Fitting a minibinder to a Brachyspira Panacea domain protein

A protein surface that mixes oily side chains with charges and exposed backbone poses a chemical problem: a partner must cover the nonpolar parts without leaving polar groups stranded away from water. The site considered here, on an antitoxin SocA-like Panacea domain-containing protein from Brachyspira, offered such a mixture across its helices and loops.

The target sequence was: MSFYIKLCYEILEIFIIEDKYKNAVHYIIDKCKNPYKLGSIKLNKILLFTDGILLRKTGKTLTEDTYIKRQFGPVPKNILKILNILKNDNAIAIREGEKNNDARLFFSLKEPNISNLSSIEIDALYTFTMHIYNNFKAKEISDISYQFKIWDFLNIGDEVDLYPYFISEEAEITKEDIDWALSV

The starting minibinder, 66 residues long, was: AKKIIKQLKYLLKKIQESPPKKRFIYEIFAKAFIEEGKELIKSGNVSDEEKKILLYLINKLEEEIK

Backbone model:
Amino acid sequence: MSFYIKLCYEILEIFIIEDKYKNAVHYIIDKCKNPYKLGSIKLNKILLFTDGILLRKTGKTLTEDTYIKRQFGPVPKNILKILNILKNDNAIAIREGEKNNDARLFFSLKEPNISNLSSIEIDALYTFTMHIYNNFKAKEISDISYQFKIWDFLNIGDEVDLYPYFISEEAEITKEDIDWALSV
Amino acid sequence: AKKIIKQLKYLLKKIQESPPKKRFIYEIFAKAFIEEGKELIKSGNVSDEEKKILLYLINKLEEEIK
Repeated sequence: MSFYIKLCYEILEIFIIEDKYKNAVHYIIDKCKNPYKLGSIKLNKILLFTDGILLRKTGKTLTEDTYIKRQFGPVPKNILKILNILKNDNAIAIREGEKNNDARLFFSLKEPNISNLSSIEIDALYTFTMHIYNNFKAKEISDISYQFKIWDFLNIGDEVDLYPYFISEEAEITKEDIDWALSV
Repeated sequence: AKKIIKQLKYLLKKIQESPPKKRFIYEIFAKAFIEEGKELIKSGNVSDEEKKILLYLINKLEEEIK
């Protein structure tokens, strides 16, 4: 493969991935019609769990972003870049909080383009979006994200490797498990 | 095989400990690990003991997810 052909493919892949990430974030915001029920924390958690399940099912995340440990859970490193792209494209509007603890409000201004998202990616996005948006407060879903073992070993600002993040090594196979499994 | 067995047991515990409305995260991941366990059994890269433990945990999880 010539150097120029390889470079062209690498550049195209970067744009394709960023475009999918942007469209996924727009989809999440568009599905969350009440902006007071989303906010930055729940948006980040929807992305975290969506990428986590896609990594397990397909071997790849949707966003291909790096996750960073922050106060309320892992956050995609480039989420602010993606939100700014959407804002500059007039795809969303963002209203900042006026006081400490006010959540950012995200408003969808256009229909999201989901033509470059696979059915498995759309299914994961929809599932986590609707469950987290409808059923959880930001604190509740953050508390769930803390249950994964690797969280305790990281410092604020550390990269979070999603592959081991959703794996726990705490559970031990007991004699009871073995005895039950071997009983015929 | 031990890693998948440990994950299945961990997720079973988390599902059993959680109220039904809060289980969905663990249930979604459990379904993925169940499929990984079934594929491992199908491949034949497990001992007879590991196969029995995997089937036990998969069955328990499928009952809890119902």

Binding was never measured, and every structure and outcome described here was computed. Each mutant was made from the template, meaning the best design at that point, and judged against it.

The first mutant, Y26F in binder helix 2, was thought to leave the binder about as able to bind the target as before. The tyrosine had only grazed target I144, Q147 and F148, whereas phenylalanine settled against them. The hydroxyl appeared dispensable, but the closer packing brought no clear benefit, and the template was unchanged.

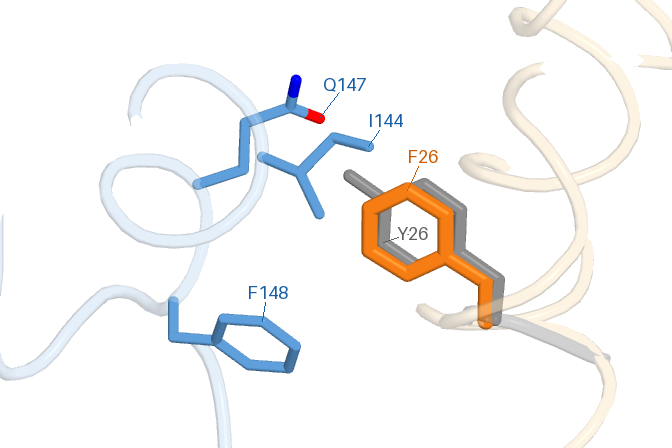
Y26F beside target I144, Q147 and F148, with the old side chain in gray, the new one in orange and target residues in blue. Each close-up shows one of several predicted models, with close polar atoms joined by dashes; the text goes by what most predictions agree on, which may be fewer bonds.

F24V, also in helix 2, was predicted to be favorable for binding. Phenylalanine had rested on target F128, H131 and F136, and valine kept H131 and F136. Elsewhere, binder I28 reached target T127, while binder F29 gained target F128 and lost R56. A smaller nonpolar side chain may have let the helix seat more comfortably. This mutant became the template.

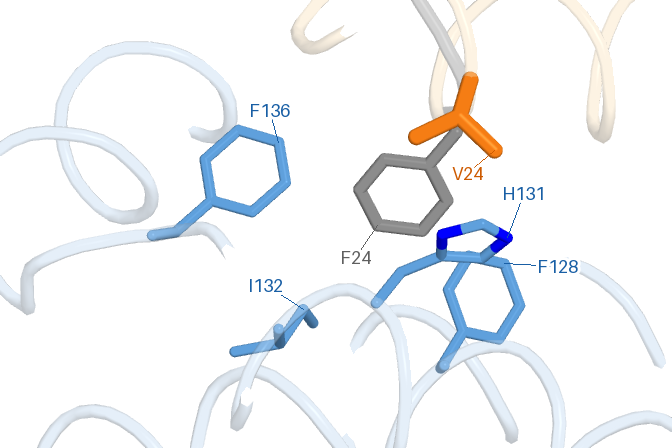
F24V with target F128, H131, I132 and F136.

K6E and K9H together, in helix 1, left the design a weaker binder in the prediction. Binder position 6 made only glancing contact with either side chain. Binder K9, however, had lain against target A171, I173 and D177 and formed a salt bridge with the aspartate, while histidine found no lasting contact. Losing that charge pair was a likely cause, although the substitutions were not separated. Neither was kept.

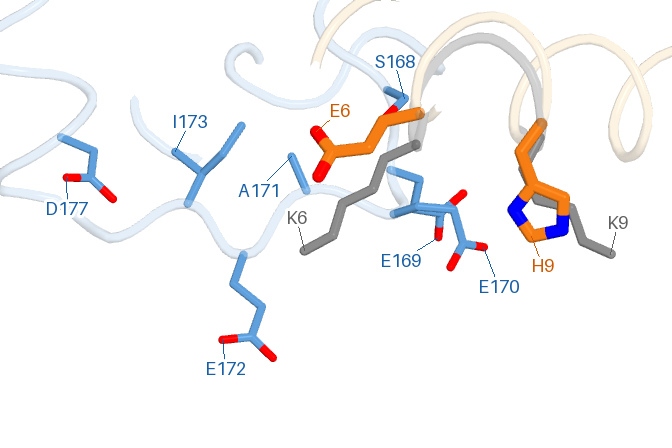
K6E and K9H along target S168 to I173 and D177.

All told, the E36L mutant was expected to bind the target far more weakly. From helix 2, the glutamate had formed a salt bridge with target R56, and with leucine the binder could not be placed reliably. Leucine cannot balance an arginine's charge, so the pairing probably mattered a great deal. The glutamate stayed.

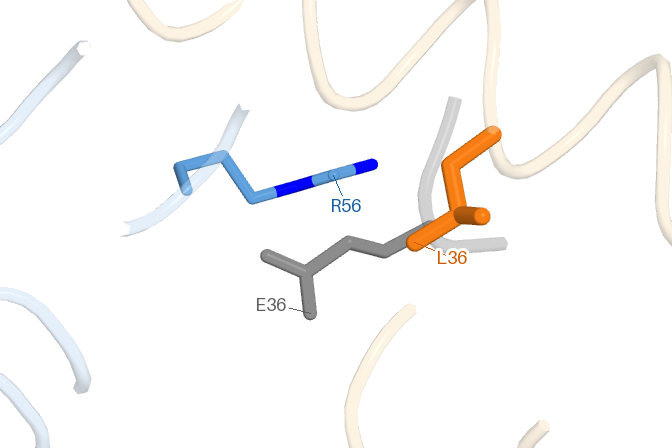
E36L with target R56.

V24N yielded a binder that, compared with the template, was modelled to grip the target far less firmly. Valine had sat against the rings of target H131 and F136, but the mutant had no dependable binding geometry. Asparagine is close to valine in size, which suggested that its polarity was the trouble: an amide is costly to bury without hydrogen-bond partners. Valine was retained.

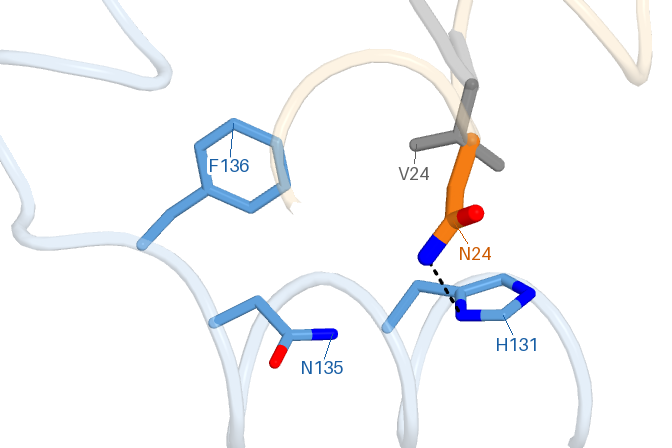
V24N near target H131, N135 and F136.

The mutant combining I25V in helix 2 with L57F in helix 3 was thought to leave the binder better able to bind. At binder position 25, valine kept target F49 and I144 but gave up F128 and I141. At position 57, leucine had merely brushed target I173, whereas phenylalanine leaned on target D177. Binder K6 also gained target I173, and binder K22 met target F136 and took over from binder K21 in hydrogen bonding to the backbone of target N135. The benefit may have come from this broader resettling, and neither substitution could be credited alone. Both entered the template.

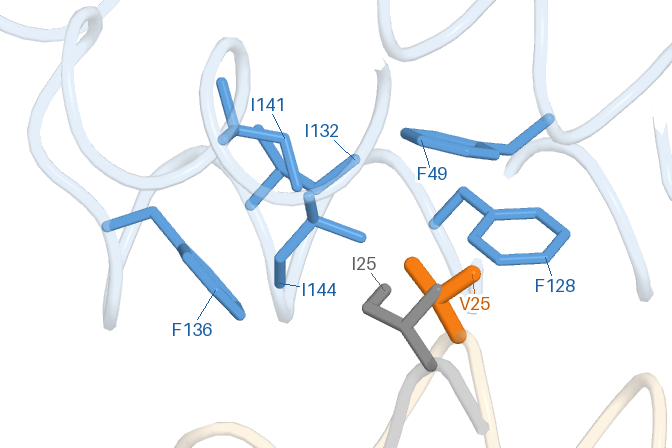
I25V among target F49, F128, I141 and I144.

Y10M, in helix 1, was computed to be unfavorable for binding. Tyrosine had touched target S168 and hydrogen bonded to the backbone of target Q147. Methionine, with no hydroxyl, lay against target E169, E170 and A171 instead. Binder K6 gained contacts on that loop, including a salt bridge to target E172, but the hydrogen bonds from binder Q7 to target S168 and from binder K14 to target Q147 disappeared. The new contacts apparently did not repay the losses, and tyrosine stayed.

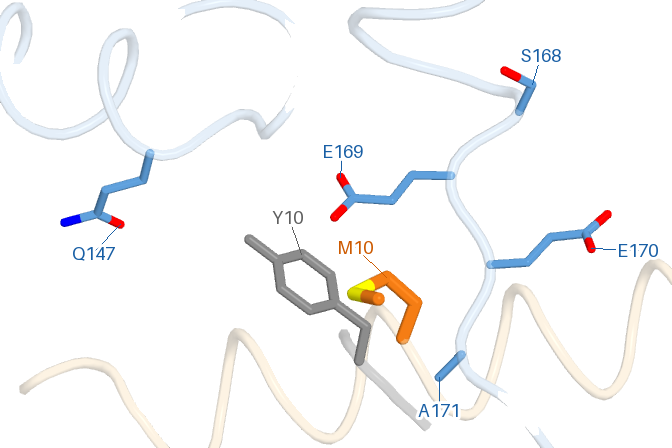
Y10M with target Q147 and S168 to A171.

I28N, in helix 2, left the design a roughly equally good binder by prediction. Isoleucine had contacted target I53, T127 and F128, and asparagine kept only F128. In helix 1, binder Q7 and Y10 lost their hydrogen bonds to the target backbone, while binder K3 gained contact with target I167 and a salt bridge to target E170. These changes may have offset one another. The substitution was not carried forward.

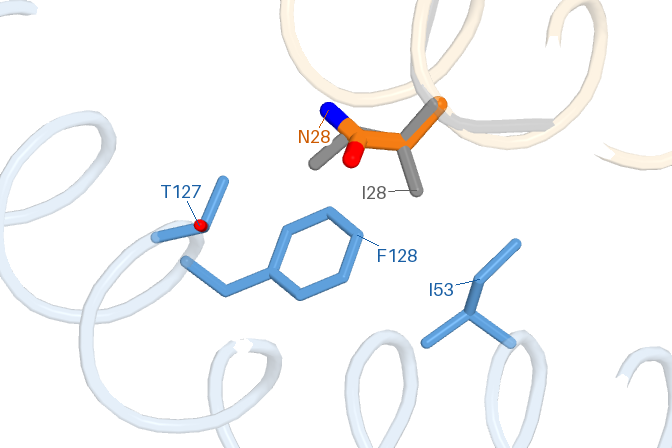
I28N beside target I53, T127 and F128.

Overall, the Y56L mutant was expected to bind the target more weakly. Both side chains at this helix 3 position rested on target W180 and A181. Binder E49 lost target L182, while binder K52 gained packing against target A181 and binder K14 against target Q147. The contacts did not clearly explain the result, though a flat aromatic ring may suit the tryptophan better than a branched chain does. The template kept its tyrosine.

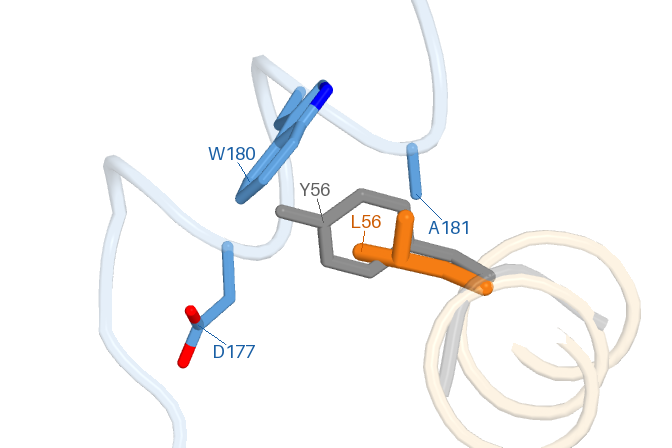
Y56L with target D177, W180 and A181.

K6R with V24Q yielded a binder predicted to hold the target far less firmly than the template did. Binder K6 had lain on target I173, and binder V24 on target H131 and F136, but no trustworthy arrangement emerged for the mutant. Another amide at position 24 was the natural suspect after V24N, although the arginine could also have contributed. Both were discarded.

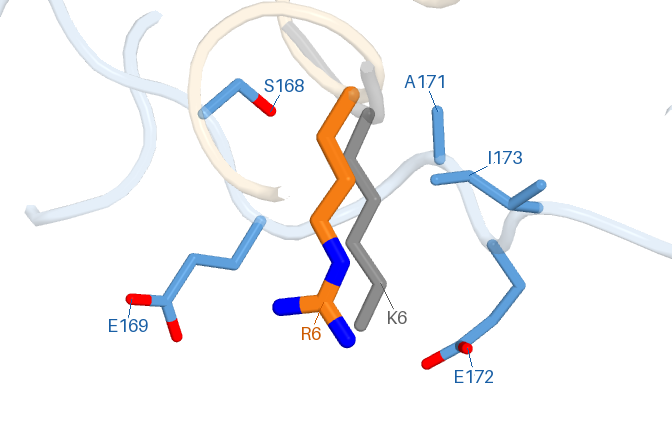
K6R near target S168, E169, A171, E172 and I173.

The F29N mutant was thought to leave the binder far less able to bind. From helix 2, the phenylalanine had covered target G52, I53 and F166, and without it the binder's placement became uncertain. Because glycine has no side chain, it can leave a hollow on a helix that a ring fills well. Asparagine was probably too small and too polar for that role, and it was not kept.

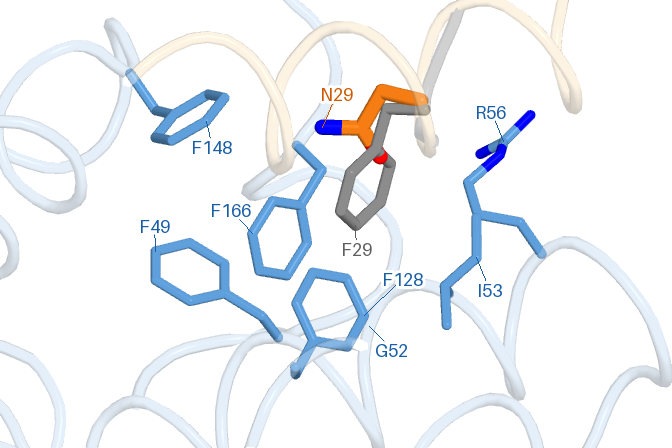
F29N laid onto the earlier design's pose, with target G52, I53, F166 and their neighbors.

The pairing of V24S and F29L was modelled as highly unfavorable for binding. In the template, binder V24 met target H131 and F136, and binder F29 met target G52, I53 and F166. The mutant gave no reliable complex for comparison. Serine made position 24 polar, and leucine removed the ring at position 29, so either or both could have undermined the nonpolar face. The template stood.

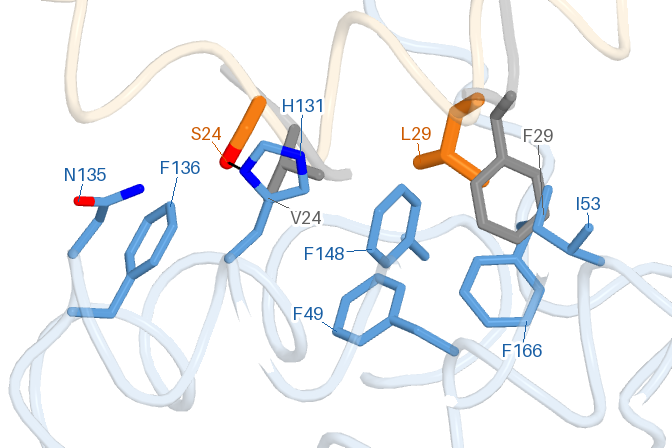
V24S and F29L with target residues including I53, H131, F136 and F166.

K9L and K22E together left the design a far weaker binder, as computed. Binder K9 had formed a salt bridge with target D177 and a hydrogen bond to the backbone of target E172. Binder K22, in the loop before helix 2, had paired with target E140 besides contacting N135 and F136. The mutant could not be positioned with confidence. Leucine removed a positive charge, and glutamate would have faced another acid, so both were plausible causes. The lysines remained.

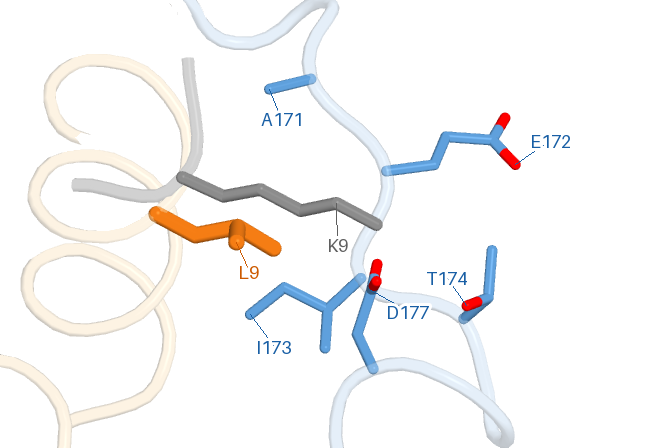
K9L beside target A171 to T174 and D177.

All told, the L11Y mutant was predicted to bind the target far more strongly. Leucine at this helix 1 position had made no persistent contact. Tyrosine reached target F148 and hydrogen bonded to the backbone of target F166. Binder V24 also gained target F128, although binder Y10 lost its hydrogen bond to target Q147. Tyrosine seemed to suit the spot by offering both a ring for an aromatic neighbor and a hydroxyl for the backbone. This mutant became the template.

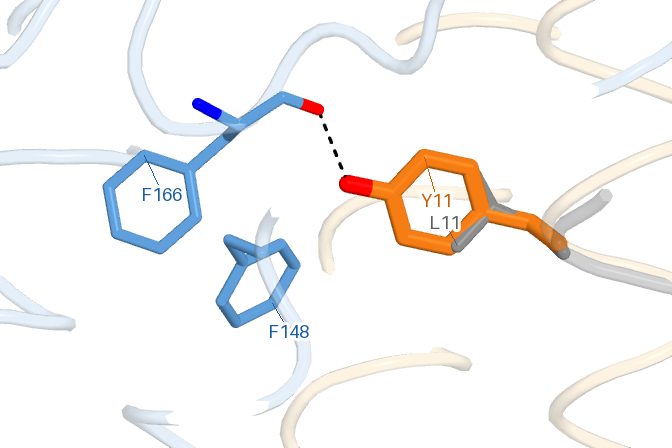
L11Y with target F148 and F166.

Q7T with I28N yielded a binder expected to grip the target far less firmly than the template. Binder Q7 had lain against target I167 and S168, hydrogen bonding to the serine's backbone, and binder I28 had met target I53, T127 and F128. The mutant sat differently on the target, its T7 only skimming target Y163, P164 and S168 and its N28 scarcely reaching target I150. Threonine may have been too short to replace glutamine. Still, I28N had been neutral only on an earlier template, so Q7T could not take the blame alone. Neither was kept.

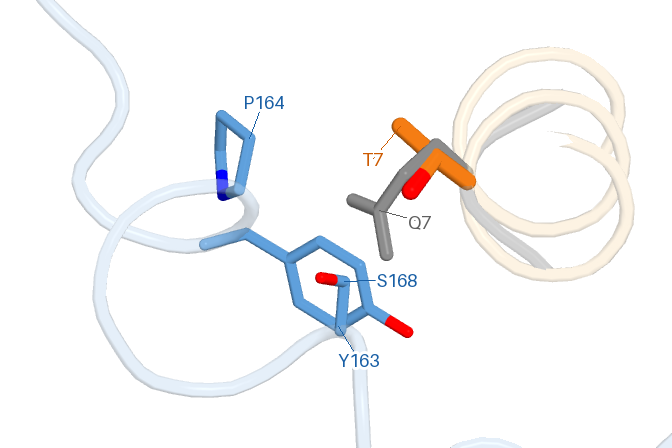
Q7T with target Y163, P164 and S168, the old binder laid onto the new pose.

The best design carried L11Y, F24V, I25V and L57F. It was predicted to bind far better than the starting design, and its interface was modelled with confidence.

Its sequence was: AKKIIKQLKYYLKKIQESPPKKRVVYEIFAKAFIEEGKELIKSGNVSDEEKKILLYFINKLEEEIK

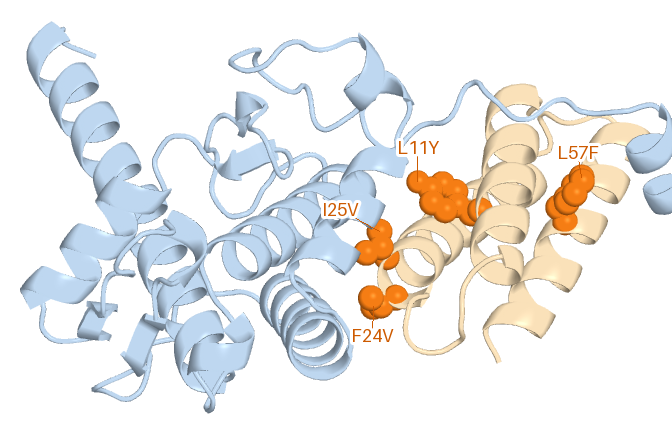
The final complex, with the target in pale blue, the binder in pale orange and the side chains that differ from the start as orange spheres.

For this target, the predictions favored a nonpolar face on binder helix 2. That meant a compact hydrophobic residue at position 24 against target F128, H131 and F136, an aliphatic one at 25 against target F49 and I144, and phenylalanine at 29 over target G52, I53 and F166. They also favored tyrosine at binder position 11 for target F148 and the F166 backbone, at 10 beside target S168, and at 56 against target W180. Phenylalanine at binder position 57 was supported only in company with valine at 25.

Around that face, the predictions favored matched polar partners: binder K9 with target D177, binder K22 with target E140, binder E36 with target R56, and binder Q7 with the backbone of target S168, although of these only E36 was changed alone. Binder position 26 tolerated losing its hydroxyl, and position 28 accepted asparagine in one setting. The changes to avoid, as modelled, were polar side chains at binder positions 24 and 29, methionine at 10, leucine at 56, and the removal or reversal of the paired charges.